# Mutating an antibody against a DUF86 domain-containing protein

The target is a DUF86 domain-containing protein from Caudoviricetes, the tailed phages. Its site is a helical surface where hydrophobic side chains lie among polar and charged ones.

Target sequence: MNKKMEKLYADINSLHEWVEDLEVKRNENSENEETYSMLMTQISFRVLDLMAQIDVEREIYHNQPLWKKLIKKVI

Starting antibody Fv: VH: QVQLVQSGAEVKKPGSSVKVSCKVSGGSLNRYIINWVRQAPGQGLEWMGRIIPIFNVTNYAQKFQGRVTITADESTSTAYMELSSLRSEDTAVYYCARGTYRGEMDIWGQGTMVTVSS VL: DIQMTQSPSSLSASVGDRVTITCQASQDISSKLNWYQHKPGKAPNLLISDASSLQTGVPSRFSGSGSGTHFTFTISSLQPEDIATYYCQHLDYSYPPTFGQGTKLEIK

Backbone model:
Amino acid sequence: MNKKMEKLYADINSLHEWVEDLEVKRNENSENEETYSMLMTQISFRVLDLMAQIDVEREIYHNQPLWKKLIKKVI
Amino acid sequence: QVQLVQSGAEVKKPGSSVKVSCKVSGGSLNRYIINWVRQAPGQGLEWMGRIIPIFNVTNYAQKFQGRVTITADESTSTAYMELSSLRSEDTAVYYCARGTYRGEMDIWGQGTMVTVSS
Amino acid sequence: DIQMTQSPSSLSASVGDRVTITCQASQDISSKLNWYQHKPGKAPNLLISDASSLQTGVPSRFSGSGSGTHFTFTISSLQPEDIATYYCQHLDYSYPPTFGQGTKLEIK
């Protein structure tokens, strides 16, 4: 796995942790529910963008199994 | 390669609910955004809402808040849209569409005709 | 919510004509605008993304341009199979996506 793919996976993992934290904060703070939901939506799009970049890198690098294992654990 | 296949046409009475399914084949549901768009006779396309299955995040158009529920079931690779308190104005073709990370709707289901009549 | 206004609502043109459809957004959406073609009895079809990016398999006679609040969609030489309704659609992750009201294109 090349350095670019490693960074993409690390960024995705960080964003997943952030979404989980935002969900907790949204449940604890009904006054700001809309703001937390907007942030979670924006992060979700960013994660999908990073996954698409991984797909491009994998087509070049031919390394599919690692990203599948990472995504499966997050789901 | 990726296909979205919707459930069949439905005829409903006012006040009831409809639940339309959208099965994703040839891809992974958690890699996509699933949008729901409808078109009433003689009208344009109207975005109803979306689900982002990987985080189970939903967003609904204000017009449909309180009446629409969008869900996804990864185990069956199927998204659902349920519209309640149906009115004659809800008579339309309902489409599901795969959203990309840029927000394009690049692959569409075949459409599901829902007719609301007394 | 961001309002999208298309012009004209309907248009009639001859084969070979240059056709231009415009779309105005109620606020700056940068280049985040898509164009769709919707033929009777079929699902909508994405033609152009991000204001000007032509989708794979879409004929080169179709093009798009613009940024900010004003966008154009052009068919350089109208063909009989281009009979459809065309929609612009904005994308901003902070706002629900909305479609323009559509432009019905007919061939004379």
């Amino acid at each position: 796995m090349n350095k670019k793919m490693e960074k993409l996976y690390a960024d995705i993992n960080s964003l997943h942790e952030w979404v989980e934290d935002l969900e907790v904060k949204r449940n604890e703070n009904s006054e700001n529910e809309e703001t937390y939901s907007m942030l979670m939506t924006q992060i979700s799009f960013r994660v999908l963008d990073l996954m698409a970049q991984i797909d491009v890198e994998r087509e070049i690098y031919h390394n599919q199994p690692l990203w599948k294992k990472l995504i499966k654990k997050v789901i | 390669q990726v296909q979205l296949v919707q459930s069949g046409a439905e005829v409903k009475k006012p006040g009831s609910s409809v639940k339309v399914s959208c099965k994703v084949s040839g891809g992974s549901l958690n890699r996509y955004i699933i949008n729901w768009v409808r078109q009433a006779p003689g009208q344009g396309l109207e975005w109803m809402g979306r689900i982002i299955p990987i985080f189970n995040v939903t967003n609904y158009a204000q017009k449909f808040q309180g009446r629409v529920t969008i869900t996804a079931d990864e185990s069956t690779s199927t998204a659902y849209m349920e519209l309640s308190s149906l009115r004659s104005e809800d008579t339309a073709v309902y489409y599901c569409a795969r959203g990309t990370y840029r927000g394009e709707m690049d692959i569409w289901g075949q459409g599901t005709m829902v007719t609301v009549s007394s | 919510d961001i309002q999208m206004t298309q012009s004209p609502s309907s248009l009639s043109a001859s084969v070979g004509d240059r056709v231009t459809i415009t779309c105005q957004a109620s606020q700056d959406i940068s280049s985040k605008l898509n164009w769709y073609q919707h033929k009777p009895g079929k699902a909508p079809n994405l033609l152009i993304s991000d204001a000007s990016s032509l989708q794979t398999g879409v004929p080169s006679r179709f093009s798009g341009s613009g940024s900010g609040t004003h966008f154009t969609f052009t068919i350089s030489s109208l063909q009989p199979e281009d009979i459809a309704t065309y929609y612009c659609q904005h994308l901003d992750y902070s706002y629900p996506p909305t479609f323009g009201q559509g432009t019905k294109l007919e061939i004379k």

Numbering is sequential along each chain, and antibody residues are marked VH or VL. Every structure, gain, loss and tie here is computed rather than measured.

At the start, VH Ile33, Arg50 and Ile52 join VL Tyr93 around target Phe45. VH Phe55 and Tyr101 cover nearby patches, and VH Arg31 pairs with target Asp55. Each mutant is compared with the parent sequence, the best design so far.

## VH Asn30→Met / VL Tyr93→Lys

After VH Asn30→Met / VL Tyr93→Lys, how well does the antibody bind? About as well as before, by prediction, so the parent sequence stays.

In CDR-H1, VH Asn30 only grazes target Leu48, and methionine finds no lasting partner. In CDR-L3, VL Lys93 rests against target Phe45 as tyrosine does, perhaps through its hydrocarbon stem, while VL Ser94 adds packing against target Gln42.

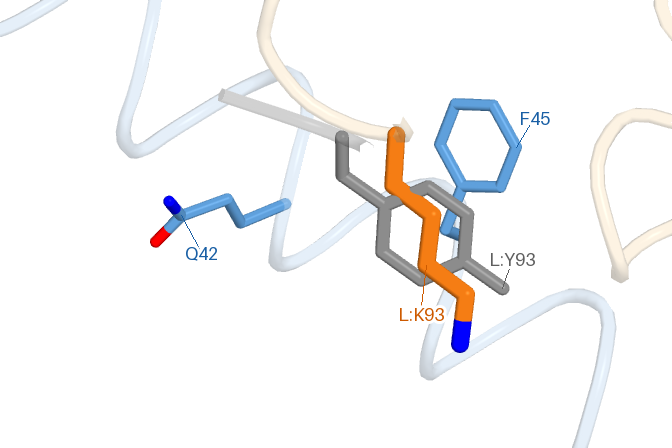
VL Tyr93→Lys beside target Gln42 and Phe45, with the old side chain gray, the new one orange and target residues blue. The close-ups each come from a single predicted structure, whose polar contacts are dashed; the text counts only contacts that most of the models share.

## VH Phe55→Leu / Tyr101→Trp

Is it fair to say that VH Phe55→Leu / Tyr101→Trp outperforms the parent sequence? No, it is predicted to bind far less well and is dropped.

VH Phe55 in CDR-H2 lies against target His16, Val19, Ser44 and Val47, while VH Tyr101 in CDR-H3 covers target Leu48, Asp49 and Ala52. The mutant cannot be placed reliably, so its contacts are unknown. Leucine may underfill one patch, or tryptophan may crowd the other.

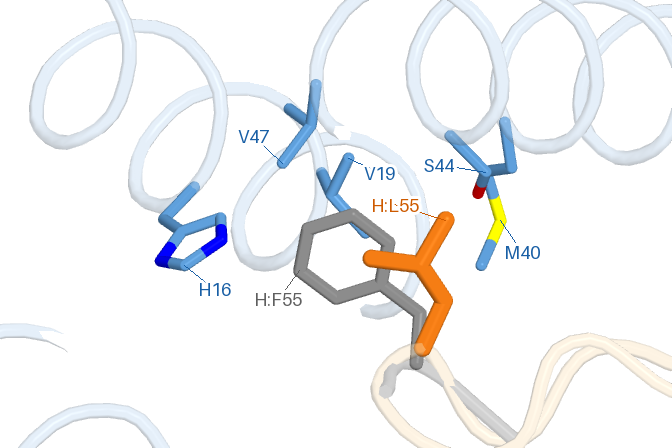
VH Phe55→Leu laid onto the earlier pose, near target His16, Val19, Met40, Ser44 and Val47.

## VH Thr100→Arg

Would you rate VH Thr100→Arg as positive, negative or null for affinity? Positive, the prediction says, and this mutant becomes the parent sequence.

Either side chain at this CDR-H3 position merely brushes target Phe45, and VL Ser94 loses its hydrogen bond to target Gln42. The contacts do not explain the gain.

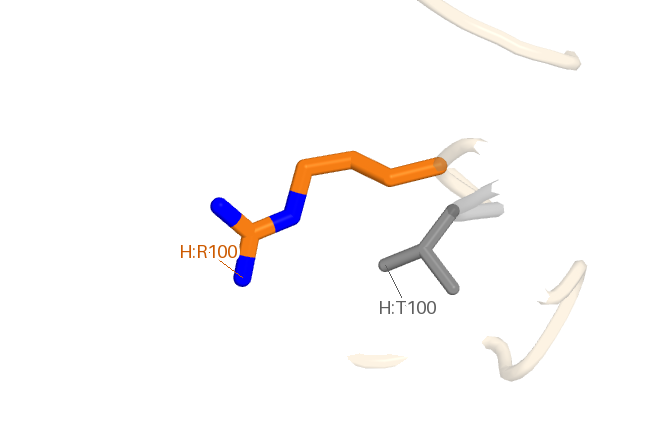
VH Thr100→Arg, with no target residue close enough to draw.

## VH Phe55→Tyr

Does binding survive VH Phe55→Tyr intact? Yes, predicted binding is about unchanged, and the parent sequence stays.

The ring keeps all four packing partners, and tyrosine adds a hydrogen bond to target His16. That bond may only repay the cost of taking a hydroxyl out of water.

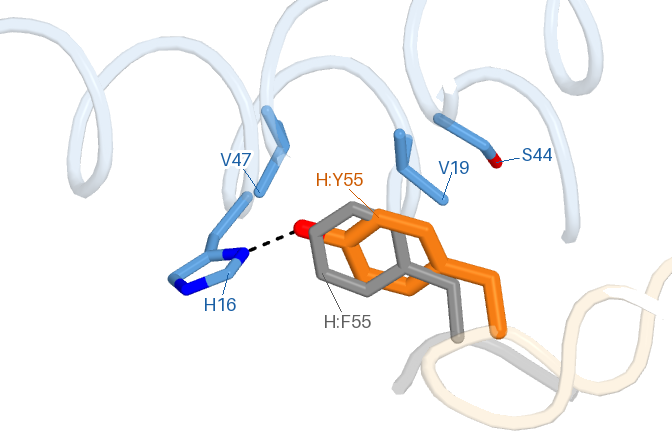
VH Phe55→Tyr among target His16, Val19, Ser44 and Val47.

## VH Ile33→Val / Ile34→Phe

Could you say whether VH Ile33→Val / Ile34→Phe is favorable for binding? Yes, it is computed to be favorable, and both CDR-H1 mutations carry forward.

VH Val33, one carbon smaller, keeps target Phe45 but gives up target Leu48. VH position 34 has no lasting target contact before or after. A closer fit or a reshaped loop might help, but neither mutation is tested alone.

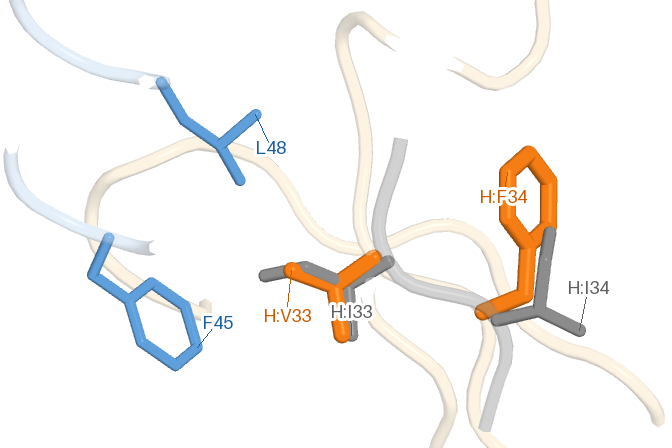
VH Ile33→Val / Ile34→Phe with target Phe45 and Leu48.

## VH Tyr32→Arg / VL Tyr93→Trp / VL Ser94→Gly

True or false: VH Tyr32→Arg / VL Tyr93→Trp / VL Ser94→Gly would favor binding? False; predicted binding weakens, and the mutant is dropped.

VL Trp93 keeps target Phe45 and reaches target Arg46, while VH Arg102 gains a salt bridge to target Asp49. However, VL Gly94 lacks the hydrogen bond to target Gln42, which the parent sequence has regained, and VH Arg31 stops packing against target Met51. VH position 32 skims target Leu48 either way. Added contacts evidently need not mean a net gain.

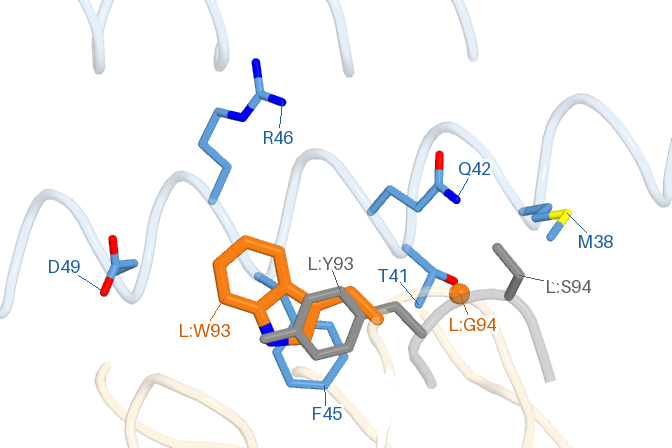
VL Tyr93→Trp / Ser94→Gly with target residues including Gln42, Phe45 and Arg46.

## VH Arg31→Asn / Tyr32→Glu / Arg100→Asn

After VH Arg31→Asn / Tyr32→Glu / Arg100→Asn, how well does the antibody bind? Far less well, by prediction, so none is kept.

VH Asn31 still meets target Met51, but arginine's salt bridge to target Asp55 disappears, along with its like-charge approach to target Arg58. VH positions 32 and 100 remain marginal contacts. Removing two positive charges and adding a negative one plausibly suits the target's Asp49 and Asp55 poorly.

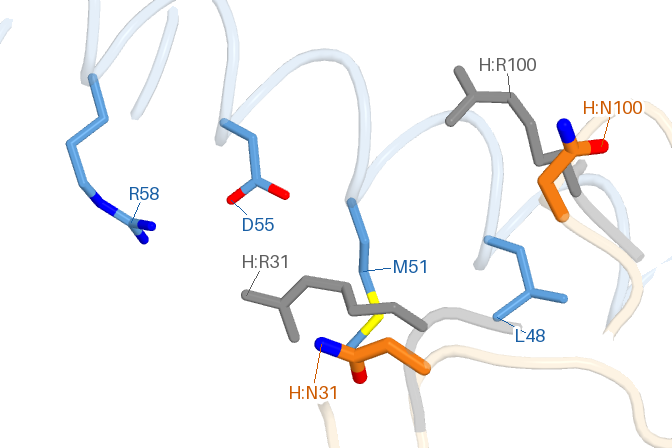
VH Arg31→Asn / Arg100→Asn with target Leu48, Met51, Asp55 and Arg58.

## VH Phe55→Gly

Is it fair to say that VH Phe55→Gly outperforms the parent sequence? No, it is predicted to underperform and is set aside.

Glycine replaces the ring's broad packing with faint touches on target Val19, Met40 and Ser44. VH Ile54 picks up target Val47 and VH Asn56 hydrogen-bonds to target Glu23, apparently without making up for the missing ring.

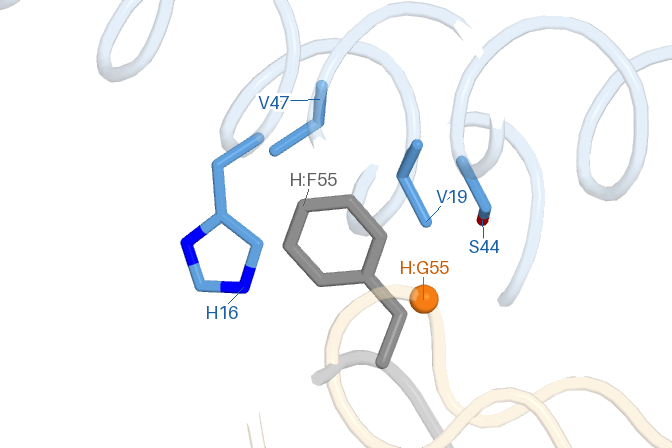
VH Phe55→Gly with target His16, Val19, Ser44 and Val47.

## VH Arg50→Ser / VH Asn59→Leu / VL Ser94→Phe

Is VH Arg50→Ser / VH Asn59→Leu / VL Ser94→Phe positive, negative or null for affinity? Strongly negative, as modelled, and the parent sequence stays.

In CDR-H2, VH Ser50 no longer reaches target Phe45, and VH Leu59 loses the hydrogen bond to target Thr41. VL Phe94 trades a hydrogen bond to target Gln42 for packing. Although VH Ile52 gains target Leu48, two polar target residues now face nonpolar partners, which may add to the cost.

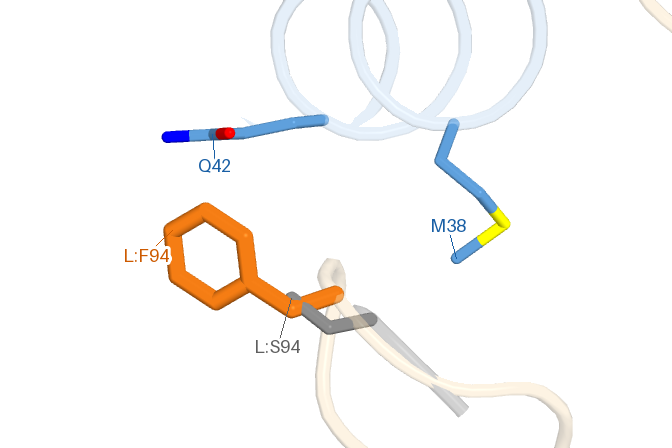
VL Ser94→Phe beside target Met38 and Gln42.

## VH Val33→Met / VH Tyr101→Ser / VL Tyr93→His

Does binding survive VH Val33→Met / VH Tyr101→Ser / VL Tyr93→His intact? No, it is expected to weaken, and the mutant is dropped.

VH Met33 keeps target Phe45 and, like VH Ile52, gains target Leu48. VL His93 touches target Gln42 as well as Phe45, while VH Ser101 loses target Ala52. Methionine may be too long here, but the contacts single out no cause.

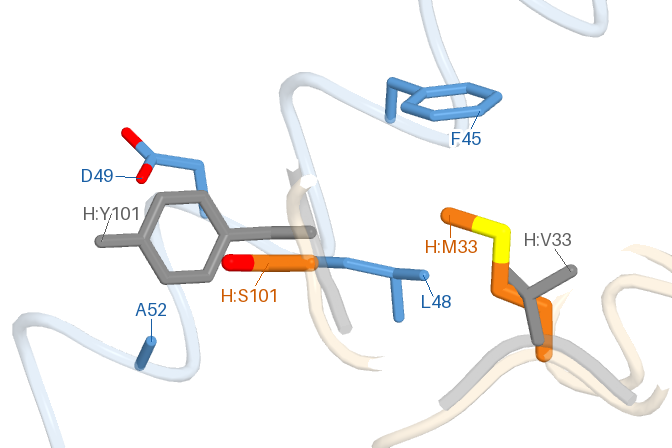
VH Tyr101→Ser / Val33→Met with target Phe45, Leu48, Asp49 and Ala52.

## VH Phe55→Tyr / Asn56→Gly / Arg100→Thr

Would you call VH Phe55→Tyr / Asn56→Gly / Arg100→Thr favorable for binding? Yes, predicted binding improves, and all three enter the parent sequence.

VH Tyr55 again keeps the ring's packing and hydrogen-bonds to target His16. VH position 56 stays without a lasting contact, and VH position 100 still just brushes target Phe45. Earlier, tyrosine alone is neutral and arginine beats threonine, so glycine may help by easing the CDR-H2 turn, though no mutant isolates it.

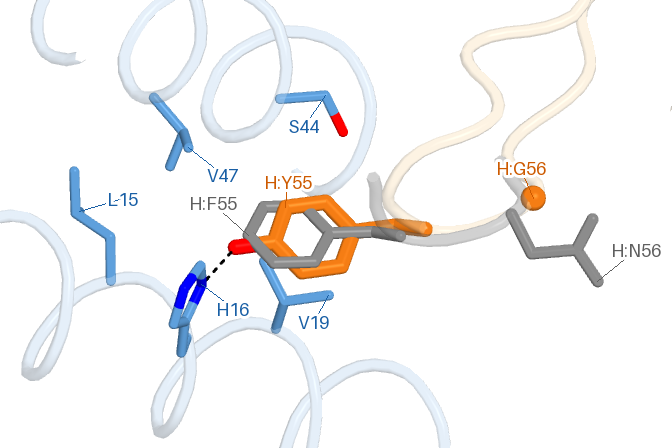
VH Phe55→Tyr / Asn56→Gly near target Leu15, His16, Val19, Ser44 and Val47.

## VH Arg50→Ser / Ile52→Val

True or false: VH Arg50→Ser / Ile52→Val would favor binding? False; it is computed to disfavor binding and is discarded.

Both shortened side chains let go of target Phe45, and VH Val52 retains only target Ser44. Target Thr41 loses packing from VH positions 52, 57 and 59, though VH Val57 gains target Ser37. CDR-H2 seems to need the longer side chains to sit snugly.

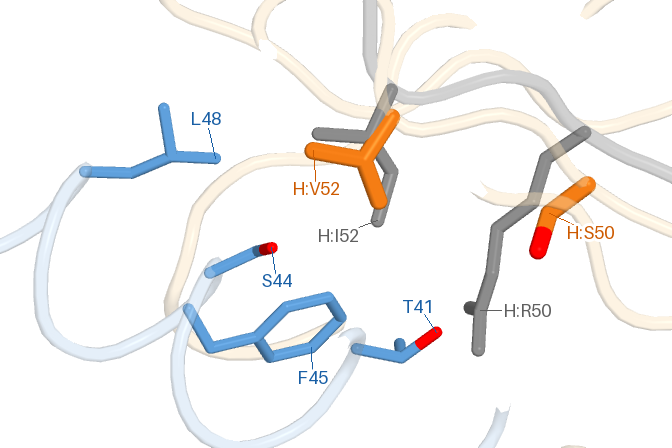
VH Ile52→Val / Arg50→Ser with target Thr41, Ser44, Phe45 and Leu48.

## VH Tyr55→Leu / VL Tyr93→Asp

After VH Tyr55→Leu / VL Tyr93→Asp, how well does the antibody bind? Predicted binding falls sharply, and the parent sequence stays.

No trustworthy arrangement of the complex emerges. Leucine lacks the ring and hydroxyl that engage target His16, and aspartate would bring a short, charged group toward target Phe45. Both mutants with VH Leu55 fare very poorly, but each carries a second mutation.

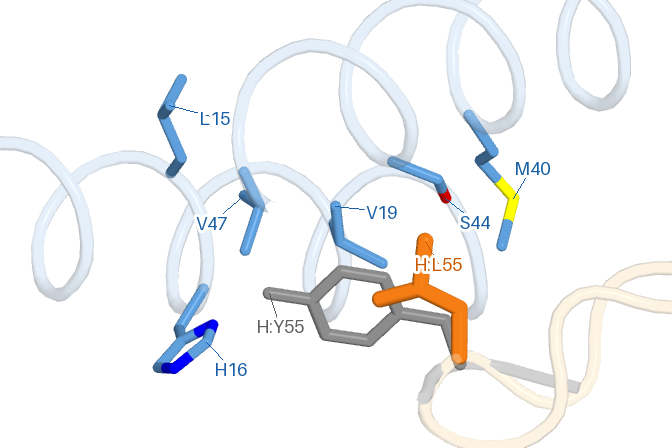
VH Tyr55→Leu laid onto the earlier pose, near target residues including His16, Val19, Ser44 and Val47.

## VH Tyr101→Ser / VL Ser94→Gly

Does VH Tyr101→Ser / VL Ser94→Gly outperform the parent sequence? No, predicted binding is on par, and neither mutation is kept.

VH Ser101 holds target Leu48 and Asp49 but not Ala52, and VL Gly94 forfeits the hydrogen bond to target Gln42. Both lost contacts look dispensable. Earlier losses involving these mutations may therefore stem from their companions, although the parent sequences differ.

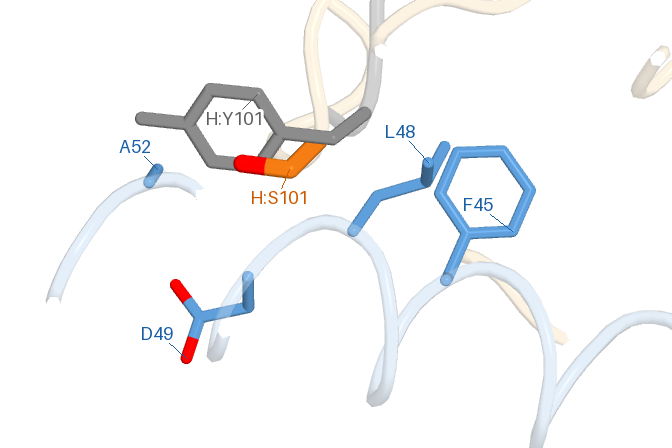
VH Tyr101→Ser with target Phe45, Leu48, Asp49 and Ala52.

## VH Asn30→Val / Arg50→Met

Would you rate VH Asn30→Val / Arg50→Met as positive, negative or null for affinity? Negative, by prediction, so it is dropped.

VH position 30 still only grazes target Leu48. VH Met50 preserves contact with target Phe45, but VH Asn59 loses its packing against target Thr41. Arginine's flat, charged tip may offer the aromatic ring an attraction that methionine cannot match.

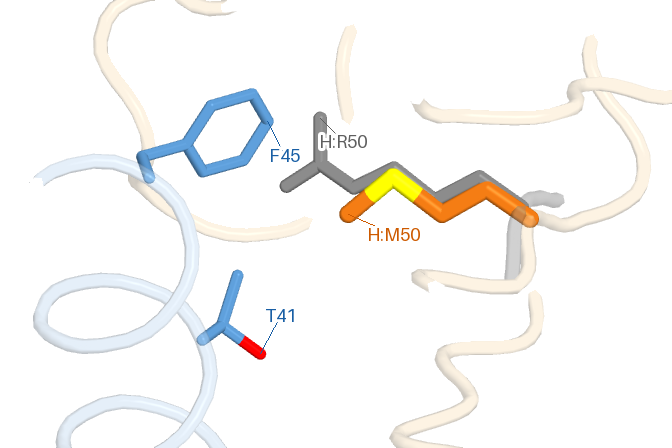
VH Arg50→Met beside target Thr41 and Phe45.

## VH Ile33→Val / Ile34→Phe / Phe55→Tyr / Asn56→Gly

The best design carries these four mutations. Its interface is modelled with confidence, and it is predicted to bind far better than the start.

Final sequence: VH: QVQLVQSGAEVKKPGSSVKVSCKVSGGSLNRYVFNWVRQAPGQGLEWMGRIIPIYGVTNYAQKFQGRVTITADESTSTAYMELSSLRSEDTAVYYCARGTYRGEMDIWGQGTMVTVSS VL: DIQMTQSPSSLSASVGDRVTITCQASQDISSKLNWYQHKPGKAPNLLISDASSLQTGVPSRFSGSGSGTHFTFTISSLQPEDIATYYCQHLDYSYPPTFGQGTKLEIK

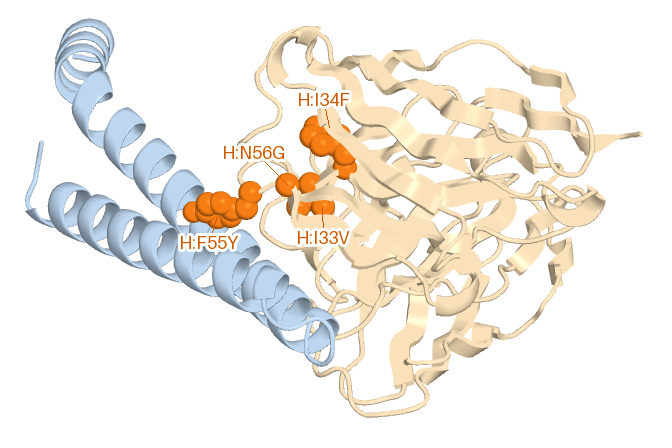
The whole final complex, target pale blue and antibody pale orange, with side chains that differ from the start as orange spheres.

What does this target want from a binder? The predictions favor an aromatic ring at VH position 55, against target His16, Val19, Ser44 and Val47. Around target Phe45, they favor arginine at VH 50, isoleucine at VH 52 and compact VH Val33, accompanied by VH Phe34. They also appear to favor a positive charge at VH 31 for target Asp55 and a hydrogen-bonding side chain at VH 59 for target Thr41.

VH positions 30 and 101 and VL positions 93 and 94 tolerate some substitutions. The predictions argue against removing the ring at VH 55, shortening VH 50 and 52, or making the VH loops more negative, though most of this evidence comes from combined mutations.